The starting design was an 80-residue helical minibinder, set with its second and fourth helices against a largely helical, hydrophobic surface of an SCP2 domain-containing protein from Actinomycetota.

Target sequence: MQIAYLSADWLAEAASDLSKVVIDPPIDGPPLALDTIVTGDGDPIRFRYMFSGAHVSLVDPEAPVGEEVSVVRITQSRSVATAVASGERSAQEAFLTNDIQLGGEVTRLIQLADLLQQVGDALAPLRARTAF

Starting binder: SESLKEKIEKVISLYKELIEAAKSSSFTVDSLKSYMQKIYEEYKKMSPEEKEIFKEFLKNSDDPIEKHIYSIANILSYLN

Here is the predicted structure of the unmutated complex.
């Protein structure tokens, strides 16, 4: 049975899958919050990845972050997010055309790219069960 | 005309420049976009078949720097 992309059920499954991940090697340095904002006709869908030590989780996007936490913000429309997540559109092209907008401490993304790959790998089974 | 080896070397060199630039406190989103634009322009010179060979080259590399480049190339896809 497929799960609708970015639905409450989808985010719950993502959180469950991420809770099982052990990041190797662990993050060295301050924790990282990735704030994802998906815009549409109504209220935006917001979710936050929190990377700390060997762990990644989806946390309350409305909770305050500590002053030591690096924050990166990612903003895109629902249609862009869906097209990129399904593989129909290049994420790089979407970034270069401003359809994906990045903000915050983007050096952390480059530094932690290998760790983000582990997250992508961990969510691959969920993506295979996702209705885009 | 450029060989595939030469095209790959140029793209890898640009990624290495990005990695070094990203160590600086002066690195911004605009800096990132500038490097990614240069990389994309060189990447576009590859045919679809050449792009697949390049992706597999990076994916299967034992070189830690090339493994890191593969991750950077896919970083925005991981975020979705």
């Amino acid at each position: 049975m497929q799960i609708a992309y970015l639905s409450a059920d989808w985010l719950a499954e993502a959180a469950s899958d991420l809770s099982k991940v052990v990041i190797d090697p662990p993050i060295d340095g301050p924790p990282l919050a990735l704030d994802t904002i998906v815009t549409g006709d109504g209220d935006p869908i917001r979710f936050r990845y929190m990377f700390s030590g060997a762990h990644v989780s989806l946390v309350d996007p409305e909770a305050p972050v500590g002053e030591e936490v690096s924050v990166v913000r990612i903003t895109q429309s629902r249609s862009v997010a869906t097209a990129v997540a399904s593989g129909e559109r290049s994420a790089q092209e979407a970034f270069l055309t401003n359809d994906i907008q990045l903000g915050g401490e983007v050096t952390r993304l480059i530094q932690l790219a290998d760790l983000l790959q582990q997250v992508g790998d961990a969510l691959a089974p969920l993506r295979a069960r996702t209705a885009f | 005309s450029e060989s595939l080896k030469e095209k790959i070397e140029k793209v890898i060199s640009l990624y290495k420049e990005l990695i070094e630039a990203a160590k600086s406190s002066s690195f911004t989103v605009d800096s990132l976009k500038s490097y990614m634009q240069k990389i994309y322009e060189e990447y576009k010179k590859m045919s679809p078949e050449e792009k697949e060979i390049f992706k597999e080259f990076l994916k299967n590399s034992d070189d830690p720097i090339e493994k890191h480049i593969y991750s950077i190339a896919n970083i925005l896809s991981y975020l979705n």

The binder's second helix covered target Phe95, Leu96 and Val106. Its fourth ran along target Ile110, Ala113 and Leu116, with hydrogen bonds to Asp114 and Gln117. All structures and binding outcomes here were predicted, not measured. Each variant was made from the template, the best design up to that point. Mutated residues are always the binder's, and the partners they touch are the target's.

The first variant changed leucine 76 to arginine and tyrosine 78 to asparagine. The leucine had rested against Ala91, Phe95 and Leu102, the tyrosine against Leu116 and Gln117. Predicted affinity was far lower. Arg76 kept only Ala91, and Asn78 only Leu116. A charge in a hydrophobic patch was a plausible cause, though the mutations were not separated.

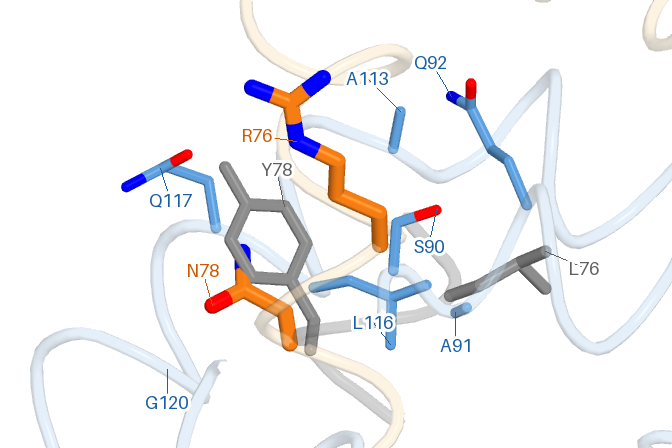
Leucine 76 to arginine and tyrosine 78 to asparagine, old side chains gray and new orange, with target Ala91, Leu116 and Gln117 in blue. Each close-up shows one of several predicted models, with close polar atoms joined by dashes; a bond that most other predictions lack is treated as absent in the text.

Next came valine 29 to leucine and alanine 73 to glutamate. The valine had touched Phe95, Leu102 and Val106, while the alanine's backbone hydrogen-bonded to Gln92. This variant came out behind in the prediction. Leu29 lost Val106 and Glu73 found no stable partner, suggesting that at least one larger side chain fitted poorly.

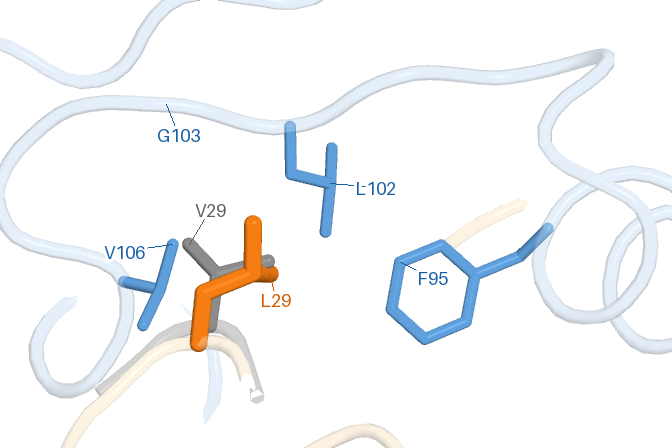
Valine 29 to leucine, beside target Phe95, Leu102 and Val106.

Leucine 32 to arginine and lysine 33 to tyrosine replaced two neighbours of target Phe95, the leucine also touching Val106 and the lysine bonding to Asn98. The pair was predicted to bind worse. The binder shifted, leaving Arg32 on Val106 and Tyr33 on Asn98 and Gln101. Their departure from Phe95 probably contributed.

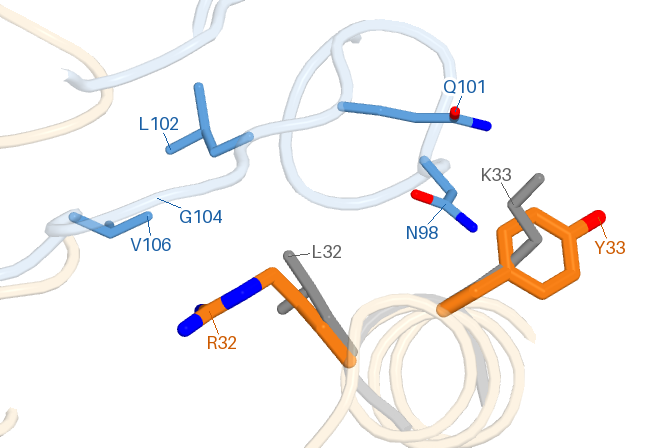
Leucine 32 to arginine and lysine 33 to tyrosine near target Asn98 and Val106, with the old binder laid onto the new pose.

Phenylalanine 27 to tyrosine, tyrosine 70 to phenylalanine and leucine 79 to tryptophan were made together. Phe27 had contacted Val106 and Thr107, Tyr70 had met Gln117, and Leu79 had nestled among Leu34, Ile74, Leu109 and Leu116. By the model, binding was far less likely. No reliable placement emerged, perhaps because tryptophan was too large for the leucine's pocket.

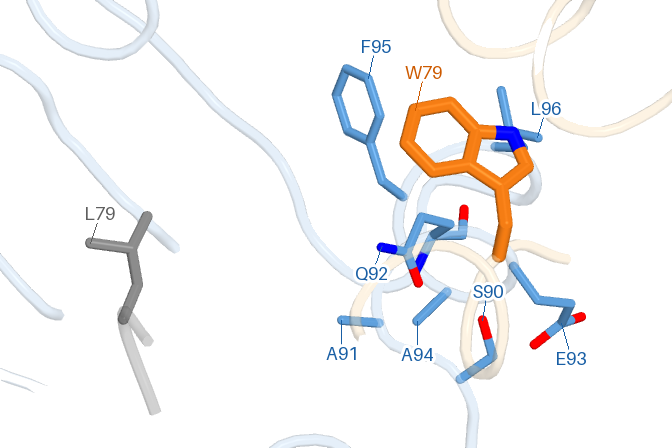
Leucine 79 to tryptophan, overlaid on the template's pose, with target Ala91, Gln92 and Phe95.

Isoleucine 75 to lysine altered a contact with Leu109, Ala113 and Leu116, and leucine 76 to isoleucine one with Ala91, Phe95 and Leu102. The variant fell far behind in the prediction and had no well-defined position on the target. Burying a lysine was the likelier problem, although isoleucine's different branching may have mattered.

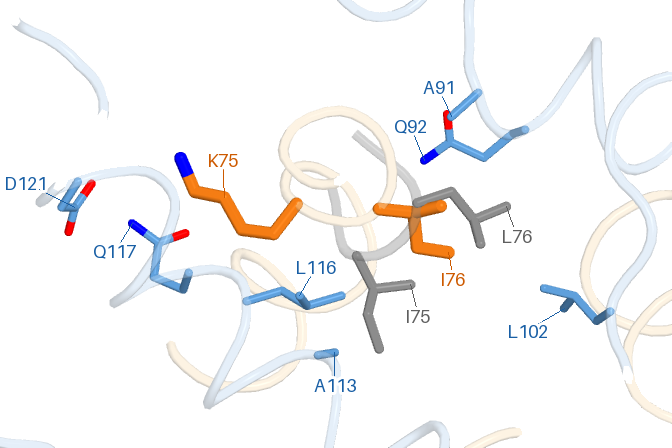
Isoleucine 75 to lysine and leucine 76 to isoleucine, with target Ala91, Leu102, Ala113 and Leu116.

Serine 77 to glycine accompanied leucine 79 to serine. Ser77 had grazed Ala91 and Arg127, whereas Leu79 had occupied the pocket by Leu34 and Ile74. Binding was predicted to be much weaker. Ser79 merely brushed Ala85, and Gly77 brushed Ala91 and Gln92. Lost hydrophobic packing and a helix loosened by glycine could each have been responsible.

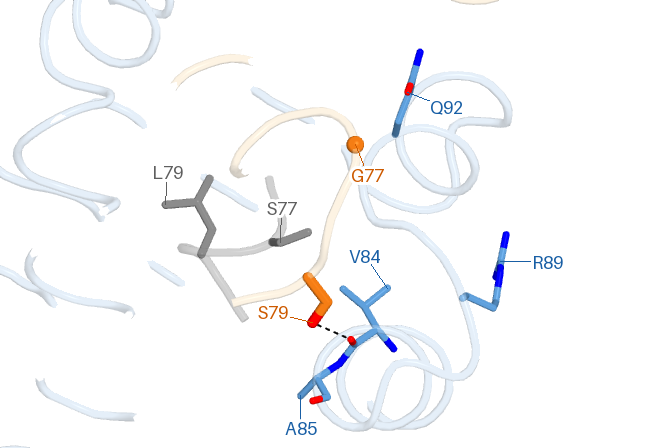
Serine 77 to glycine and leucine 79 to serine near target Ala85 and Gln92, with the old binder laid onto the new pose.

Tyrosine 70 to serine removed the ring beside target Gln117, while leucine 79 to tryptophan enlarged the same pocket residue. Predicted affinity was much lower. The binder sat differently, with Trp79 on Ile110 and Ser70 lacking a steady contact, which again suggested that the pocket could not hold tryptophan.

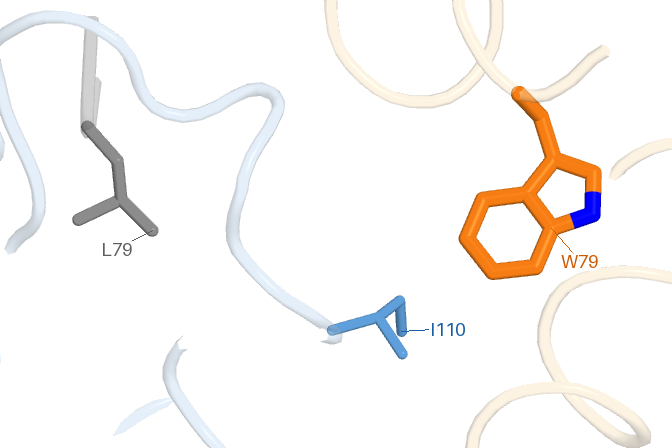
Leucine 79 to tryptophan beside target Ile110, with the old binder laid onto the new pose.

Phenylalanine 27 to leucine and tyrosine 78 to phenylalanine changed the loop contact with Val106 and Thr107 and the helical contact with Leu116 and Gln117. This variant was predicted to bind better and became the template. Leu27 touched Thr107 and Ile110, and Phe78 touched Gln117 and Gly120, their backbones bonding to Thr107 and Arg127 respectively. Binder Leu18 and Leu32 also reached Ile110, so closer packing there may have helped.

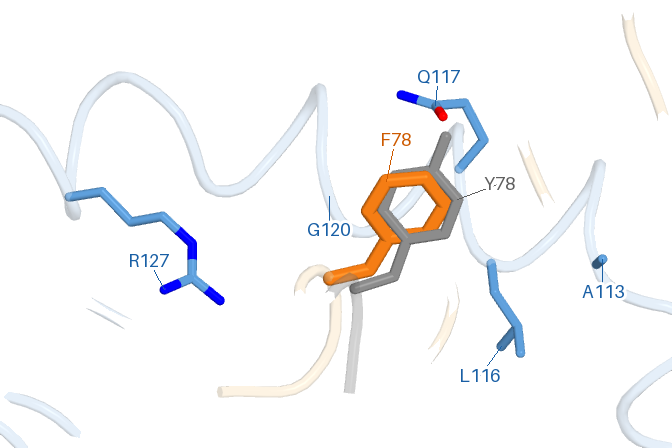
Tyrosine 78 to phenylalanine, with target Gln117, Gly120 and Arg127.

On this template, tyrosine 15 to proline was paired with threonine 28 to histidine. The tyrosine had hydrogen-bonded to Gln92, and the threonine had skimmed Val106. The model made binding far less likely and could not place the binder reliably. Proline may have disrupted the first helix as well as removing that bond.

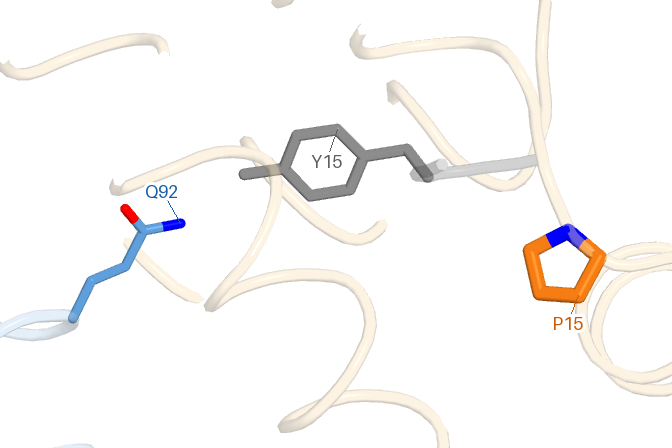
Tyrosine 15 to proline, overlaid on the template's pose, with target Gln92.

Leucine 32 to tryptophan, isoleucine 72 to methionine and asparagine 80 to leucine followed. Leu32 had touched Phe95, Val106 and Ile110, the last shared with Ile72. Asn80 had bonded to Tyr5, Gln76 and Arg127 and lain against Val84 and Ala85. The variant was predicted to bind much worse. Trp32 added Leu102 and Leu109, Met72 kept Ile110, and Leu80 retained only the backbone bond to Tyr5. Binder Met36 and Gln37 lost contacts, so tryptophan may have crowded the second helix.

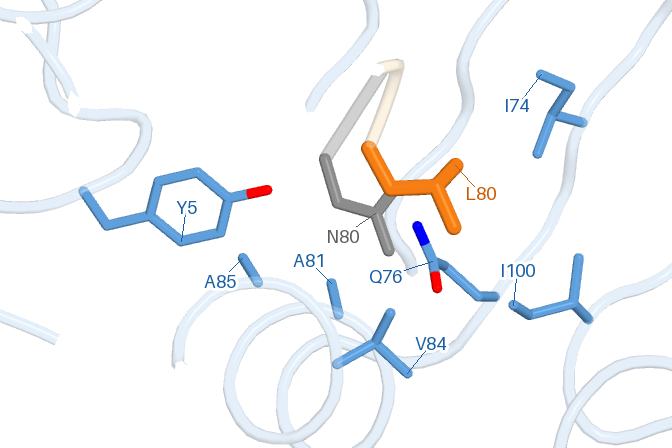
Asparagine 80 to leucine, with target Tyr5, Gln76, Val84 and Ala85.

Another variant combined histidine 68 to tyrosine, isoleucine 72 to phenylalanine and leucine 79 to tryptophan. His68 had bonded to the Ile110 backbone and touched Asp114, while Ile72 met Ile110 and Leu79 met Leu34. It came out far behind in the prediction. Tyr68 added a bond to Gln111 and Phe72 reached Ala113, but Trp79 had no lasting contact. Tryptophan remained the suspect, though it had not been tested alone.

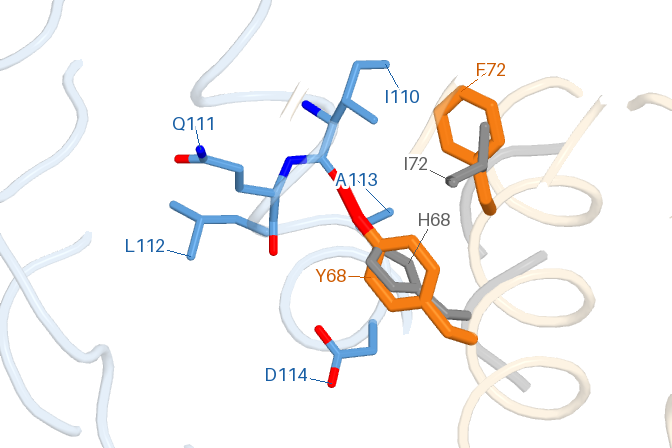
Histidine 68 to tyrosine and isoleucine 72 to phenylalanine, with target Ile110, Gln111, Ala113 and Asp114.

Isoleucine 39 to valine, at a site without steady target contact, was joined to asparagine 80 to leucine, replacing the partner of Tyr5, Gln76 and Arg127. Predicted affinity was about the same, and the template was kept. Leu80 held the Tyr5 backbone bond and touched Ile74. The asparagine thus seemed dispensable, pointing to position 32 or 72 as the trouble in the earlier Leu80 variant.

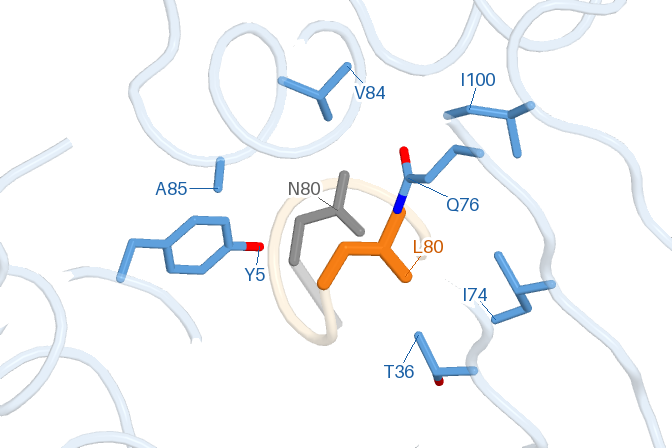
Asparagine 80 to leucine, with target Tyr5, Ile74 and Gln76.

Leucine 32 to lysine, tyrosine 43 to tryptophan and asparagine 80 to glycine came next. Leu32 had lain on Phe95, Val106 and Ile110, Tyr43 had no regular partner, and Asn80 made the terminal hydrogen bonds. Predicted affinity was far lower, with no dependable binding arrangement. A buried charge at position 32 was a reasonable explanation, consistent with the arginine variant.

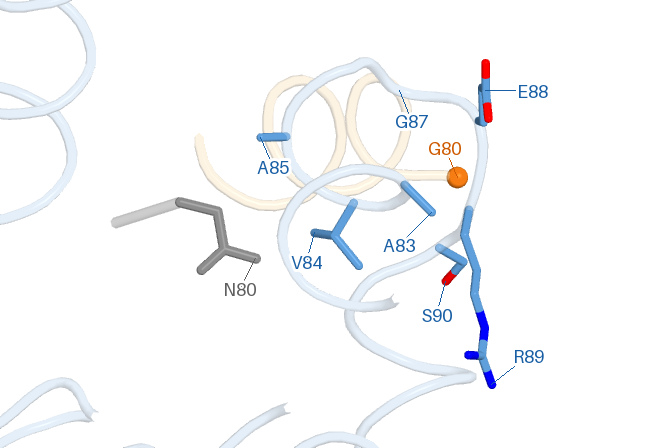
Asparagine 80 to glycine, overlaid on the template's pose, with target Val84 and Ala85.

Lysine 38 to proline, alanine 73 to serine and phenylalanine 78 to asparagine were then combined. Lys38 had no steady contact, Ala73 grazed Gln92, and Phe78 met Gln117, Gly120 and Arg127. The variant was predicted to bind more tightly, and all three mutations entered the template. Asn78 lay against Leu116, Gln117 and Gly120 and hydrogen-bonded to Gln117, while contacts at the other two sites were unchanged. The new bond may have helped, but the contacts did not explain why proline was tolerated in a helix.

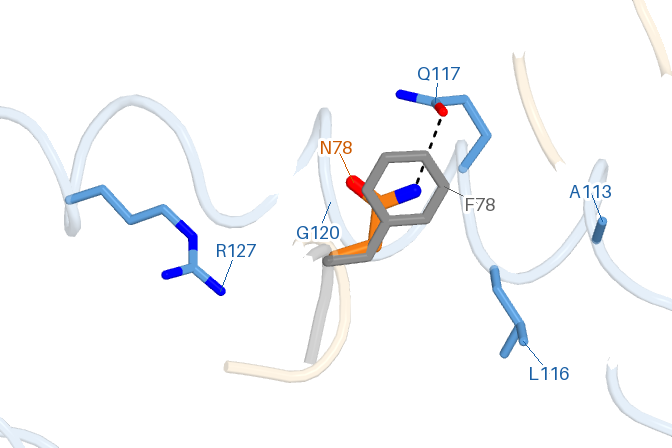
Phenylalanine 78 to asparagine, with target Leu116, Gln117 and Gly120.

Leucine 27 to phenylalanine and asparagine 78 to tyrosine restored two starting residues, replacing ones bonded to Thr107 and Gln117. The result was predicted to bind more weakly. Tyr78 preserved the asparagine's contacts, but Phe27, though touching Val106 and Thr107, lacked the backbone bond. Binder Leu18 lost Ile110 and Ala22 lost its bond to Gln111, suggesting that the cost arose around the loop.

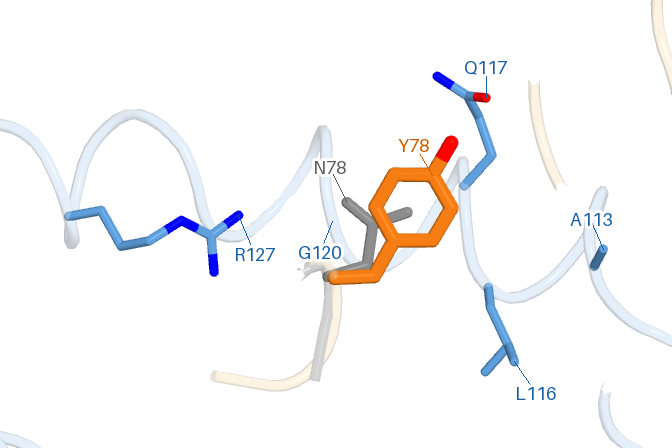
Asparagine 78 to tyrosine, with target Leu116, Gln117 and Arg127.

Valine 29 to alanine went with serine 71 to methionine and leucine 76 to methionine. Val29 had touched Phe95, Leu102 and Val106, Ser71 had met Ala113 and bonded to Asp114, and Leu76 had touched Ala91, Phe95 and Ile100. Binding was less likely, by the model. Ala29 kept only Leu102, Met71 reached Gln117 but lost the bond, and Met76 traded Ile100 for Leu102. Binder His68 also left Asp114, so both hydrogen bonding and packing probably suffered.

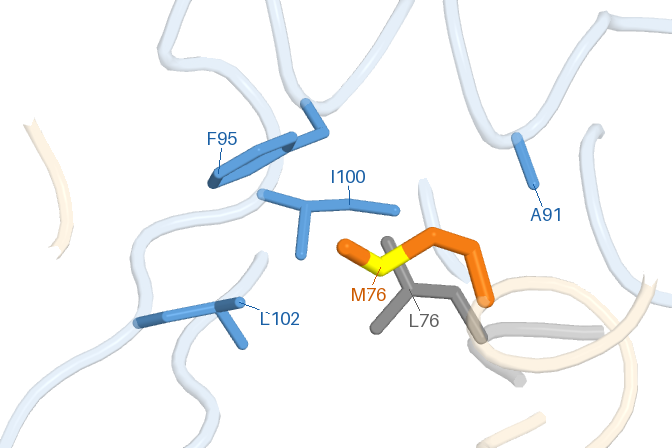
Leucine 76 to methionine, with target Ala91, Phe95, Ile100 and Leu102.

Leucine 18 to arginine and methionine 36 to valine changed a contact with Ile110 and a light touch on Gln92, Phe95 and Leu96. Predicted binding was far worse, and the binder's position was uncertain. Arginine likely suited that hydrophobic site poorly, although valine could also have weakened the second helix.

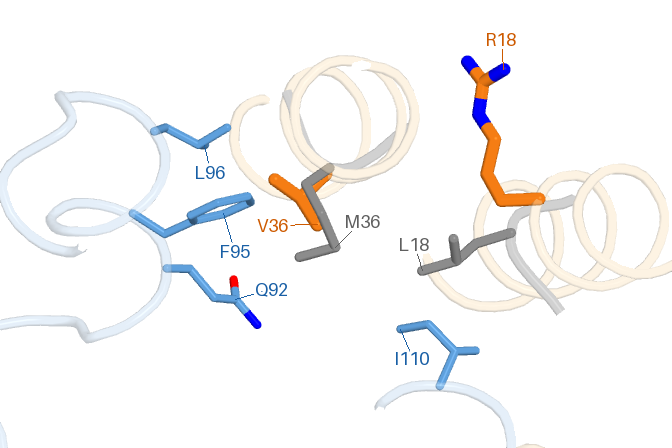
Leucine 18 to arginine and methionine 36 to valine, overlaid on the template's pose, with target Phe95 and Ile110.

Lysine 33 to isoleucine was paired with serine 77 to leucine. The lysine had lain across Phe95 and Leu96 and bonded to Asn98, while the serine's backbone bonded to Arg127. The variant came out about level in the prediction and was not adopted. Ile33 kept only Phe95 and Leu77 retained the backbone bond, so the link to Asn98 appeared nonessential.

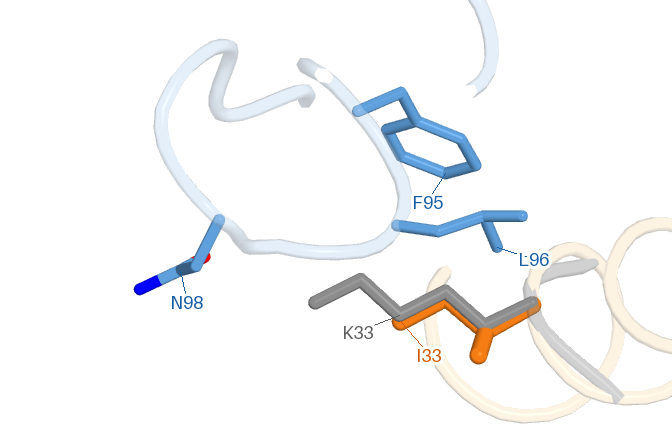
Lysine 33 to isoleucine, with target Phe95, Leu96 and Asn98.

The best design therefore carried phenylalanine 27 to leucine, lysine 38 to proline, alanine 73 to serine and tyrosine 78 to asparagine. It was predicted to bind far better than the start, with a confidently modelled interface.

Final binder: SESLKEKIEKVISLYKELIEAAKSSSLTVDSLKSYMQPIYEEYKKMSPEEKEIFKEFLKNSDDPIEKHIYSISNILSNLN

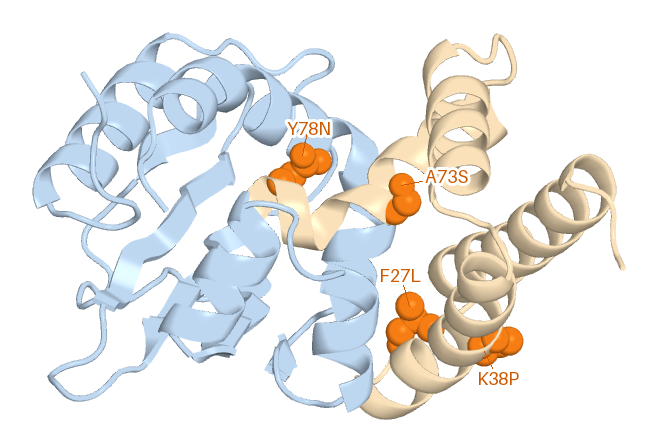
The final complex, target pale blue and binder pale orange, with side chains that differ from the start as orange spheres.

Since mutations always came in groups, preferences at single positions remained inferences. The predictions favored medium-sized aliphatic side chains on the target's hydrophobic surface: binder Leu18, Leu32, Ile72 and Ile75 around target Ile110, binder Val29 and Leu76 on target Phe95, and binder Leu79 by target Leu34 and Ile74. At the edges, they favored binder Leu27 with its backbone bonded to Thr107, and polar partners for polar residues, with binder His68 and Ser71 on Asp114 and binder Asn78 on Gln117. Binder positions 33, 39, 77 and 80 tolerated aliphatic replacements. The predictions argued against positive charges at 18, 32, 75 and 76, proline at 15, tryptophan at 32, and either tryptophan or serine at 79.